# Nanobody design review: a Streptosporangiaceae DUF6247 family protein

Target, a DUF6247 family protein from Streptosporangiaceae (possibly one domain of it): MTAEPHDLIGVRTPEQIVESLKIDRTPRDIRACLPPADREYFDRDYRQAMVKATEELDLAPVNALLAHWWHVARMKATRGV

Starting nanobody, numbered sequentially along the chain: DVQLVESGGGLVQAGGSLRVSCAASGRIFLVVYMGWFRQAPGKEREFVAAIRNFLGPTYYADSVKGRFTISRDSAKNTVYLQMNSLKPEDTAVYYCAASLTHREDIVRRPSAYNYWGQGTQVTVSS

Co-folded model of the target and the binder:
């Protein structure tokens, strides 16, 4: 049995993950595509970015962070970076 | 993949100030930490400062706290090290480094960094 995604989502192939990320780039979608070890770092970063965005009334920090984690999720799904 | 180019080194008198810069290019959207290390002749490369790319925090070696400030200009993909109250013992080649790790507990270790610049010489005269 291949390693499952680390919540209640079934096992997805790299191609399914990459295709999903072309369409759905919400924080939830990106997080679901990350290995469990990375999700804790994602969650901490996301909380901090939302605090900063709230303080500054500017979503730029959140958008930059999500772009970073999107690239991380895609890289880990393809396993070759 | 990631290219790092330092600039701004030079000769400065003790008590003076100097700012070094590190311009990053290439596949920089995977970079999590940017750091500064330094190496004096006959010594091992030592940690100076680091910054997490998107949302500080910053980290400093005890020997530079209160005197050095690391900062980042995300629009220019450039990291700066402002060095104030310089001492002769700050004389070294300063290296910029970039890490893909999200682990903050190892950011002081050179082994955590995947990419390195060629270094810029900082010399502090008595």
């Amino acid at each position: 049995m291949t390693a499952e995604p680390h919540d209640l989502i079934g096992v997805r192939t790299p191609e399914q993950i990459v295709e999903s990320l072309k369409i759905d780039r919400t924080p939830r979608d990106i997080r679901a595509c990350l290995p469990p070890a990375d999700r804790e770092y994602f969650d901490r970063d996301y909380r901090q970015a939302m605090v900063k965005a709230t303080e500054e009334l500017d979503l730029a920090p959140v958008n930059a962070l999500l772009a970073h984690w999107w690239h991380v999720a895609r890289m880990k799904a393809t396993r070759g970076v | 993949d990631v290219q790092l180019v330092e600039s701004g080194g030079g000769l400065v008198q003790a008590g003076g100030s100097l700012r070094v810069s590190c311009a990053a290019s290439g596949r920089i959207f995977l970079v999590v930490y940017m750091g500064w290390f330094r190496q004096a002749p006959g010594k091992e490369r030592e940690f100076v400062a680091a910054i997490r790319n998107f949302l500080g925090p910053t980290y400093y070696a005890d020997s530079v706290k209160g005197r050095f400030t690391i900062s980042r200009d995300s629009a220019k993909n450039t990291v700066y090290l402002q060095m104030n109250s310089l001492k002769p013992e700050d004389t070294a080649v300063y290296y910029c480094a970039a890490s893909l790790t999200h682990r903050e507990d190892i950011v002081r270790r050179p082994s955590a960094y995947n990419y390195w610049g060629q270094g810029t010489q900082v010399t502090v005269s008595s």

All structures and binding effects here are computed rather than measured, and they may be mistaken.

## 1. Leu30Asp and Phe54Thr

The starting nanobody is the first reference. Its Leu30, in CDR1, rests on target His71, Val72 and Met75, and its Phe54, in CDR2, lies against target Ala64, Leu65 and His68. This variant changes them to Asp and Thr.

The result is a large predicted loss, and the complex cannot be modelled reliably. A charge on one largely nonpolar patch and a shorter side chain on the other probably both remove hydrophobic packing, though their shares are unknown.

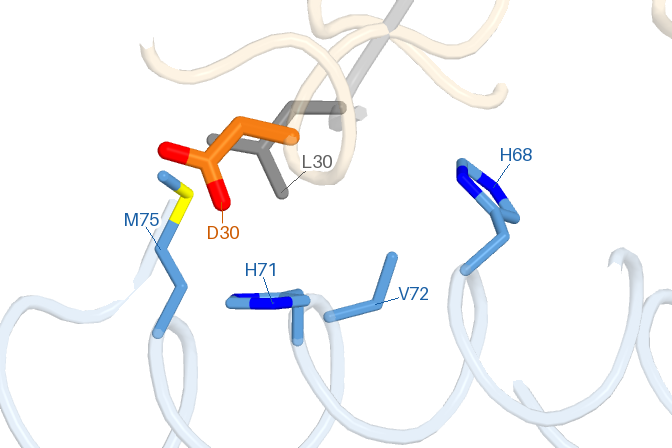
Leu30Asp beside target His68, His71, Val72 and Met75, with the old side chain in gray, the new one in orange and target residues in blue. Throughout, dashed lines are the polar contacts of just the one model drawn; the discussion ignores those that don't recur across predictions.

## 2. Leu30Tyr, Phe54Leu and Arg103Trp

The same two binder positions now receive Tyr and Leu, while Trp replaces CDR3 Arg103, which only grazes target Tyr41.

The variant scores far below the reference and has no dependable binding geometry. Hydrophobic character alone seems insufficient: the new rings may be too bulky, or Leu54 may cover the target helix less well than Phe.

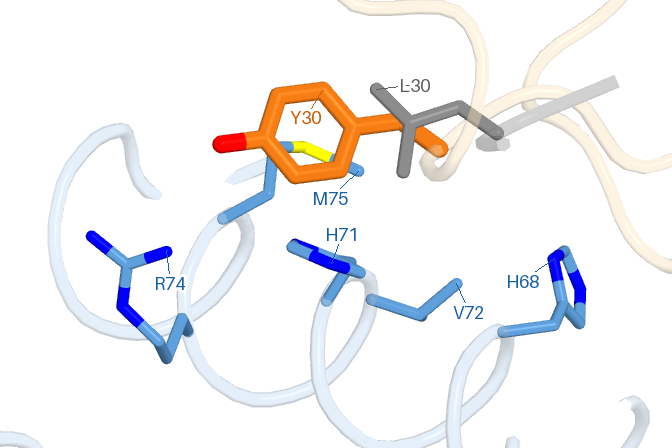
Leu30Tyr with target His68, His71, Val72, Arg74 and Met75.

## 3. Leu30Thr, Leu55Tyr and His102Leu

Alongside Leu30Thr, this variant changes CDR2 Leu55, which contacts target Gln48, Ala49 and Lys52. It also replaces CDR3 His102, which sits against target Tyr41, Trp69 and Val72 and hydrogen-bonds to His68.

It is predicted to bind worse, and its placement is uncertain. Leucine cannot make the side-chain hydrogen bonds of histidine, which is one possible cost among the three changes.

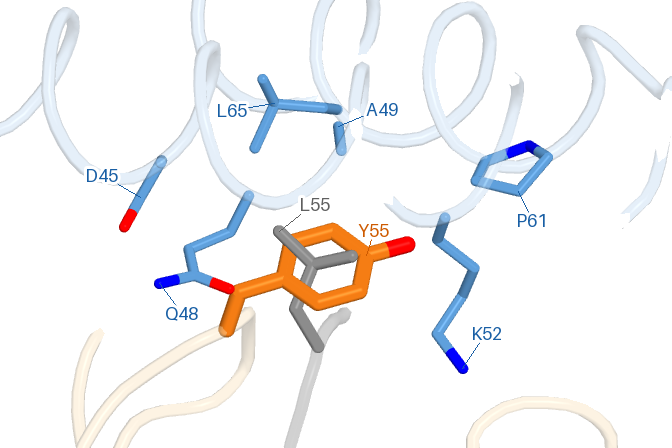
Leu55Tyr with target Asp45, Gln48, Ala49, Lys52, Pro61 and Leu65.

## 4. Phe29Asp, Val32Tyr and Asn53Gln

In CDR1, Phe29 leans on target His71 and makes a backbone hydrogen bond to His68, while Val32 hardly reaches His68. CDR2 Asn53 has no consistent target contact.

The three changes give a predicted gain and become part of the new reference. Asp29 keeps both earlier contacts and adds a hydrogen bond to target His71. Tyr32 lies against target Asp45 and His68 and hydrogen-bonds to Arg44 and Asp45. Gln53 still makes no lasting contact, and binder Leu55 picks up target Pro61. The likeliest benefit is that tyrosine spans a gap valine cannot, bringing its hydroxyl to two charged residues.

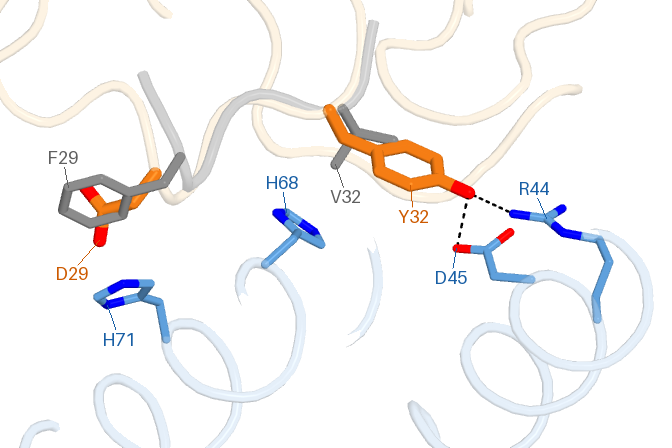
Phe29Asp and Val32Tyr with target Arg44, Asp45, His68 and His71.

## 5. Arg52Gln and His102Asn

CDR2 Arg52 forms a salt bridge with target Asp45 and a hydrogen bond with Gln48, despite lying near the like-charged Arg44. Binder His102 has its earlier contacts plus a backbone hydrogen bond to target Arg44. Both become neutral amides.

This variant is predicted to bind far more weakly, with no clear docking arrangement. Amides can hydrogen-bond, but they offer neither the charge nor the ring. Any relief of repulsion from target Arg44 apparently fails to make up the difference.

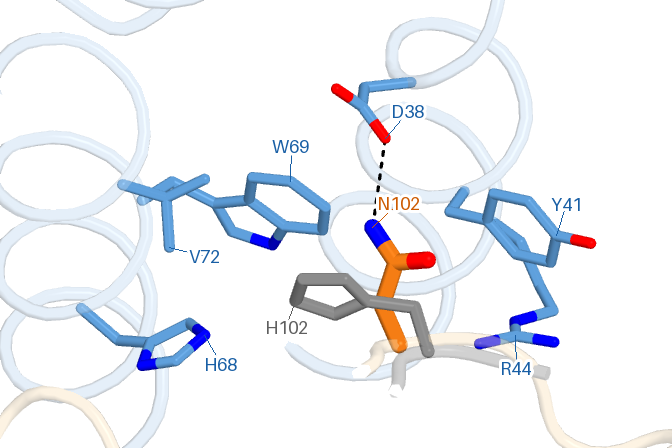
His102Asn with target Asp38, Tyr41, Arg44, His68, Trp69 and Val72.

## 6. Asp29Asn and Arg52Tyr

Binder Asp29, hydrogen-bonded to target His68 and His71, becomes its neutral amide. Binder Arg52, the partner of target Asp45, becomes aromatic.

The pair is far inferior by the score and yields no trustworthy complex. Since Asn closely resembles Asp, the missing salt bridge at position 52 is the stronger suspect, although it is not tested alone.

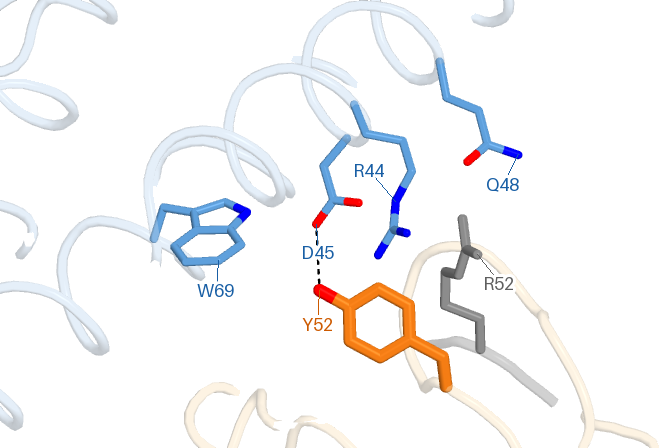
Arg52Tyr with target Arg44, Asp45, Gln48 and Trp69.

## 7. Leu30Trp, Val31Tyr and Tyr32Trp

Three consecutive CDR1 residues grow. Leu30 covers target His71, Val72 and Met75, Val31 brushes His68, and Tyr32 links Arg44, Asp45 and His68.

A large predicted loss follows, and the binding mode is unresolved. Three big rings may overcrowd the loop against the target helix, and Trp32 also lacks the tyrosine hydroxyl.

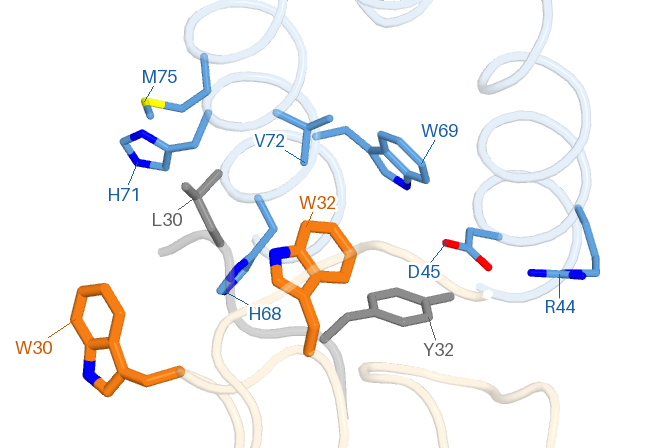
Tyr32Trp and Leu30Trp with target Arg44, Asp45, His68, Trp69, His71, Val72 and Met75.

## 8. Asp29Phe and Tyr32Val

These changes restore two starting residues and leave Gln53 in place. They replace the binder side chains that hydrogen-bond to target His71 and to Arg44 and Asp45.

The variant scores below the reference. Those hydrogen bonds disappear, Val32 only skims target His68, and binder Leu55 and His102 lose target Pro61 and Val72, respectively. This suggests that the gain in variant 4 depends on the CDR1 pair and that Gln53 alone does not account for it.

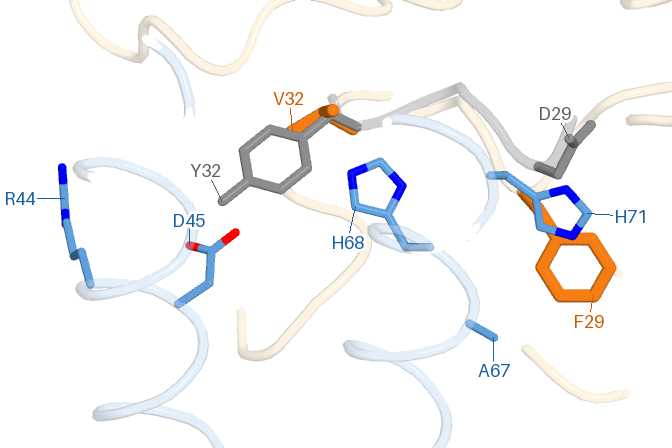
Asp29Phe and Tyr32Val with target Arg44, Asp45, Ala67, His68 and His71.

## 9. Arg27Asn, Val31Pro and Tyr32Phe

In CDR1, Arg27 has no persistent target contact, Val31 lightly touches target His68, and Tyr32 hydrogen-bonds to target Arg44 and Asp45.

With all three changed, the nanobody is predicted to bind much worse and cannot be placed with confidence. Phe keeps the ring but drops the hydroxyl that suits those charged partners. Proline may also distort the loop, so the hydroxyl is only one candidate cause.

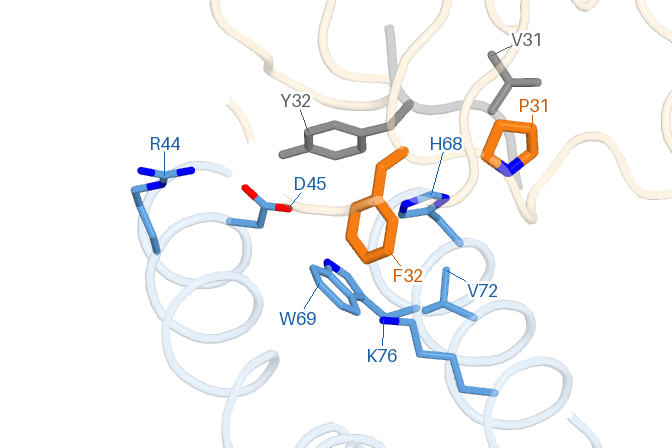
Tyr32Phe and Val31Pro with target Arg44, Asp45, His68, Trp69, Val72 and Lys76.

## 10. Phe54Tyr and Glu104Asn

Binder Phe54, against target Ala64, Leu65 and His68, gains a hydroxyl. CDR3 Glu104 loses its charge; it forms a salt bridge with target Arg44 in the starting design but only grazes it in the reference.

The variant is superior by the score, and both changes are carried forward. Tyr54 covers the same three target residues, and Asn104 remains marginal. Binder Arg103 now rests on target Tyr41, while Leu55 leaves Pro61. The new CDR3 contact may help, but neither change can be credited separately.

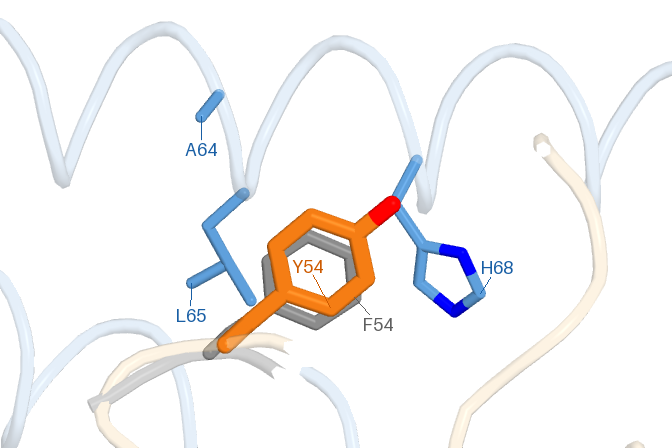
Phe54Tyr with target Ala64, Leu65 and His68.

## 11. Leu30Gly, Tyr54Glu and His102Phe

Each CDR has one contact residue changed: Leu30 on target His71, Val72 and Met75; Tyr54 on target Ala64, Leu65 and His68; and His102 among target Tyr41, Trp69 and Val72.

The variant scores far below the reference, with no reliable model of the complex. Gly removes a side chain, Glu puts charge on a mostly nonpolar patch, and Phe lacks histidine's hydrogen-bonding nitrogens. Any of these could be costly.

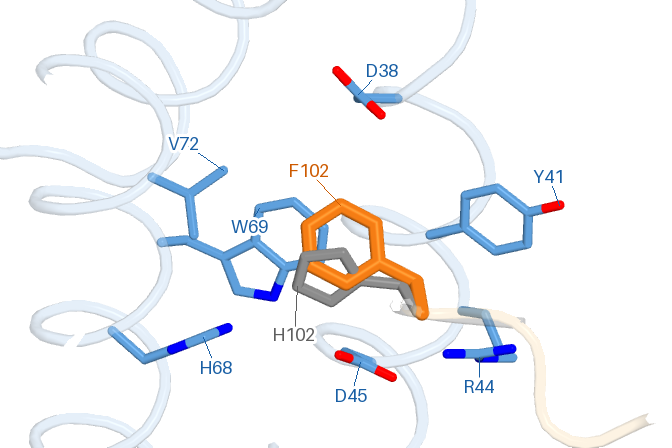
His102Phe, with the variant laid onto the reference pose, near target Asp38, Tyr41, Arg44, Asp45, His68, Trp69 and Val72.

## 12. Pro57Asn

The only change is at CDR2 Pro57, which makes no regular contact with the target.

This variant is predicted to bind more tightly and becomes the reference. Asn57 also lacks a steady contact, but nearby binder Leu55 now reaches target Asp45. Direct contacts at position 57 do not explain the gain; removing proline's backbone constraint may let the loop settle better.

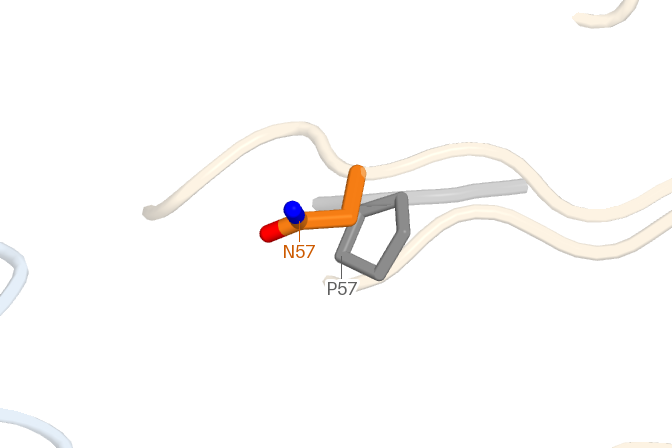
Pro57Asn, with no target residue close enough to be drawn.

## 13. Asp29Pro and Leu30Val

Binder Asp29 contacts target His71 and hydrogen-bonds to it and to His68. Its neighbour Leu30 covers target His71, Val72 and Met75.

The variant scores about level with the reference, which is retained. Pro29 keeps the backbone bond to target His68 and the packing on His71, but loses the hydrogen bond to His71. Val30 holds target His71 and Met75 without Val72, and binder Arg27 gains Met75. The Asp29 side-chain bond thus appears dispensable here, though the new contact may offset its loss.

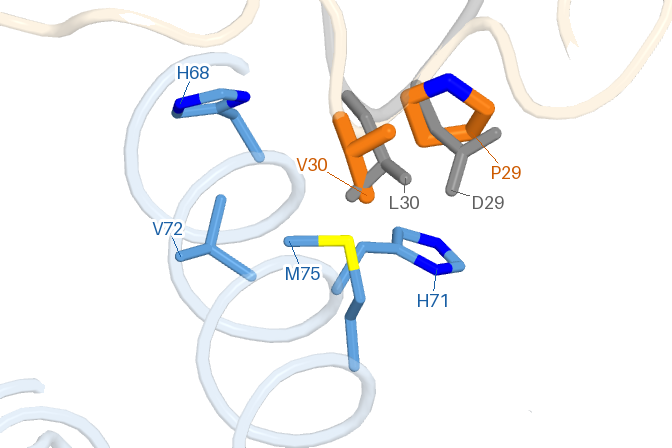
Leu30Val and Asp29Pro with target His68, His71, Val72 and Met75.

## 14. Tyr54Glu, Arg103Ile and Asn104Trp

Binder Tyr54 lies on target Ala64, Leu65 and His68, Arg103 on target Tyr41, and Asn104 just within reach of target Arg44.

Changing them brings a large predicted loss and leaves the docking uncertain. As in variant 11, a carboxylate probably suits the Ala64 and Leu65 surface poorly, but the two hydrophobic CDR3 changes may contribute too.

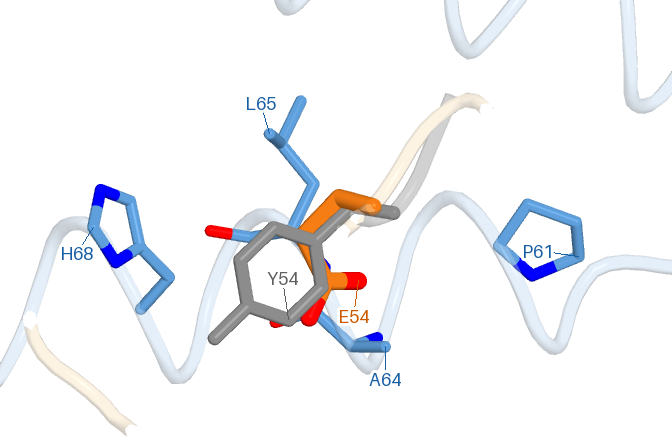
Tyr54Glu, with the variant laid onto the reference pose, near target Pro61, Ala64, Leu65 and His68.

## 15. Tyr32Asn

Binder Tyr32, which hydrogen-bonds to target Arg44 and Asp45 and lies against Asp45 and His68, is replaced by a short amide.

The variant is predicted to bind far more weakly. Asn32 retains only a faint contact with target His68. Binder Arg52 loses its hydrogen bond to target Gln48, and binder Arg27 is no longer near the like-charged target Arg79. This single change isolates the importance of Tyr32. Polarity alone seems inadequate without the ring's reach and packing surface.

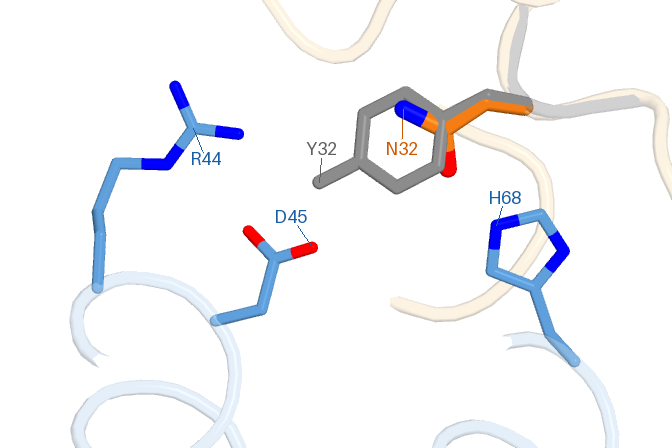
Tyr32Asn with target Arg44, Asp45 and His68.

## 16. Arg52Leu, Leu55Lys and Asn104Met

Binder Arg52 bonds to target Asp45 and Gln48, Leu55 rests on target Asp45, Gln48 and Ala49, and Asn104 brushes target Arg44. The changes shift a positive charge along CDR2 and add a nonpolar residue to CDR3.

The result is far inferior by the score, with no well-defined complex. Lys55 apparently cannot stand in for the Arg52 salt bridge, and it may be repelled by target Lys52.

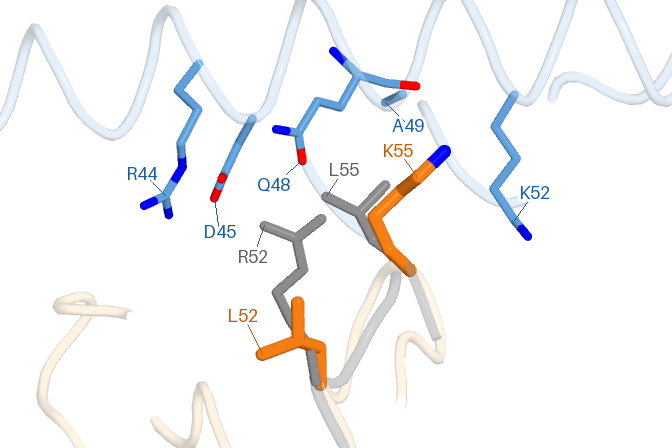
Leu55Lys and Arg52Leu, with the variant laid onto the reference pose, near target Arg44, Asp45, Gln48, Ala49 and Lys52.

## 17. Leu30Val, Tyr32Gln and Tyr54Gln

Binder Leu30 shortens on the target patch around Val72. Glutamine replaces both Tyr32, which faces target Arg44, Asp45 and His68, and Tyr54, which faces target Ala64, Leu65 and His68.

The variant is predicted to bind worse. Val30 keeps target His71, Val72 and Met75. Gln32 hydrogen-bonds to target Asp45 and His68 but misses Arg44, while Gln54 touches Leu65 and His68, hydrogen-bonds to His68 and gives up Ala64. Glutamine seems long enough to preserve the binding mode, yet its bonds apparently do not repay the lost ring packing.

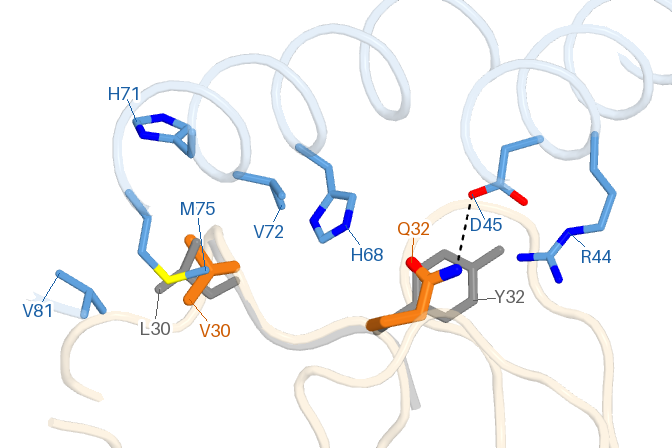
Leu30Val and Tyr32Gln with target Arg44, Asp45, His68, His71, Val72, Met75 and Val81.

## 18. Arg27Asn, Tyr32Phe and Tyr54Asp

Binder Arg27, near the like-charged target Arg79, becomes neutral. Tyr32 loses the hydroxyl facing target Arg44 and Asp45, and Tyr54 trades its ring on target Ala64, Leu65 and His68 for a carboxylate.

This variant scores far below the reference and has no credible docked structure. Any easing of repulsion is probably outweighed by lost hydrogen bonds at position 32, lost packing at 54, or both.

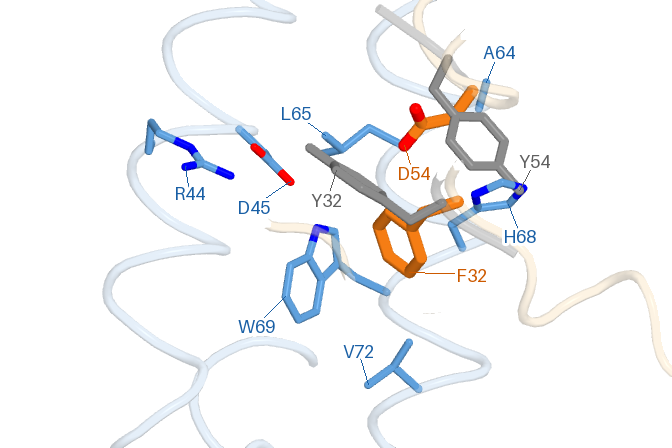
Tyr54Asp and Tyr32Phe with target Arg44, Asp45, Ala64, Leu65, His68, Trp69 and Val72.

## The best design and what the target wants

Variant 12 is the best overall, carrying Phe29Asp, Val32Tyr, Asn53Gln, Phe54Tyr, Pro57Asn and Glu104Asn. It is predicted to bind far better than the starting nanobody, and its interface is modelled with confidence.

Final sequence: DVQLVESGGGLVQAGGSLRVSCAASGRIDLVYYMGWFRQAPGKEREFVAAIRQYLGNTYYADSVKGRFTISRDSAKNTVYLQMNSLKPEDTAVYYCAASLTHRNDIVRRPSAYNYWGQGTQVTVSS

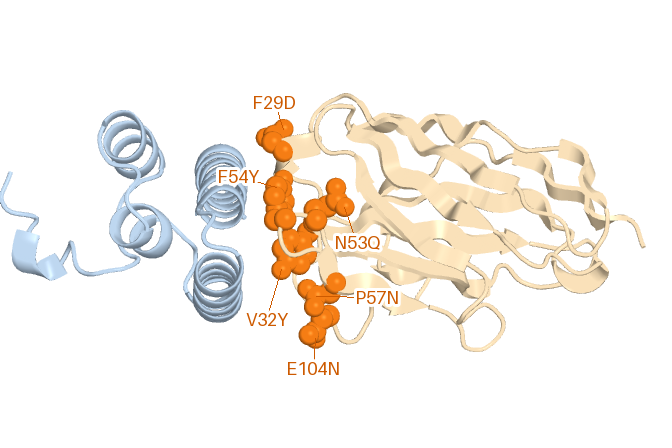
The whole final complex, with the target in pale blue, the binder in pale orange and side chains that differ from the start as orange spheres.

The predictions favor a binder that combines ring packing around target His68 with polar bonds to target Arg44 and Asp45. Binder Tyr32 does both and has the clearest support. They also favor Arg52 for the salt bridge to target Asp45, and His102 for packing on target Tyr41, Trp69 and Val72 while bonding to His68. Those two are only ever changed in combination, so their importance is inferred.

Around this core, the preferred binder residues are Tyr or Phe at 54 over target Ala64 and Leu65, Leu or Val at 30 against target His71 and Met75, and Leu at 55 beside target Ala49. Position 29 accepts varied side chains that preserve its backbone bond to target His68. Asn is favored over Pro at 57, even without direct contact.

The predictions argue against acidic residues at binder positions 30 and 54, short side chains at 32, removing the charge at 52 or the histidine at 102, and crowding CDR1 with further large rings.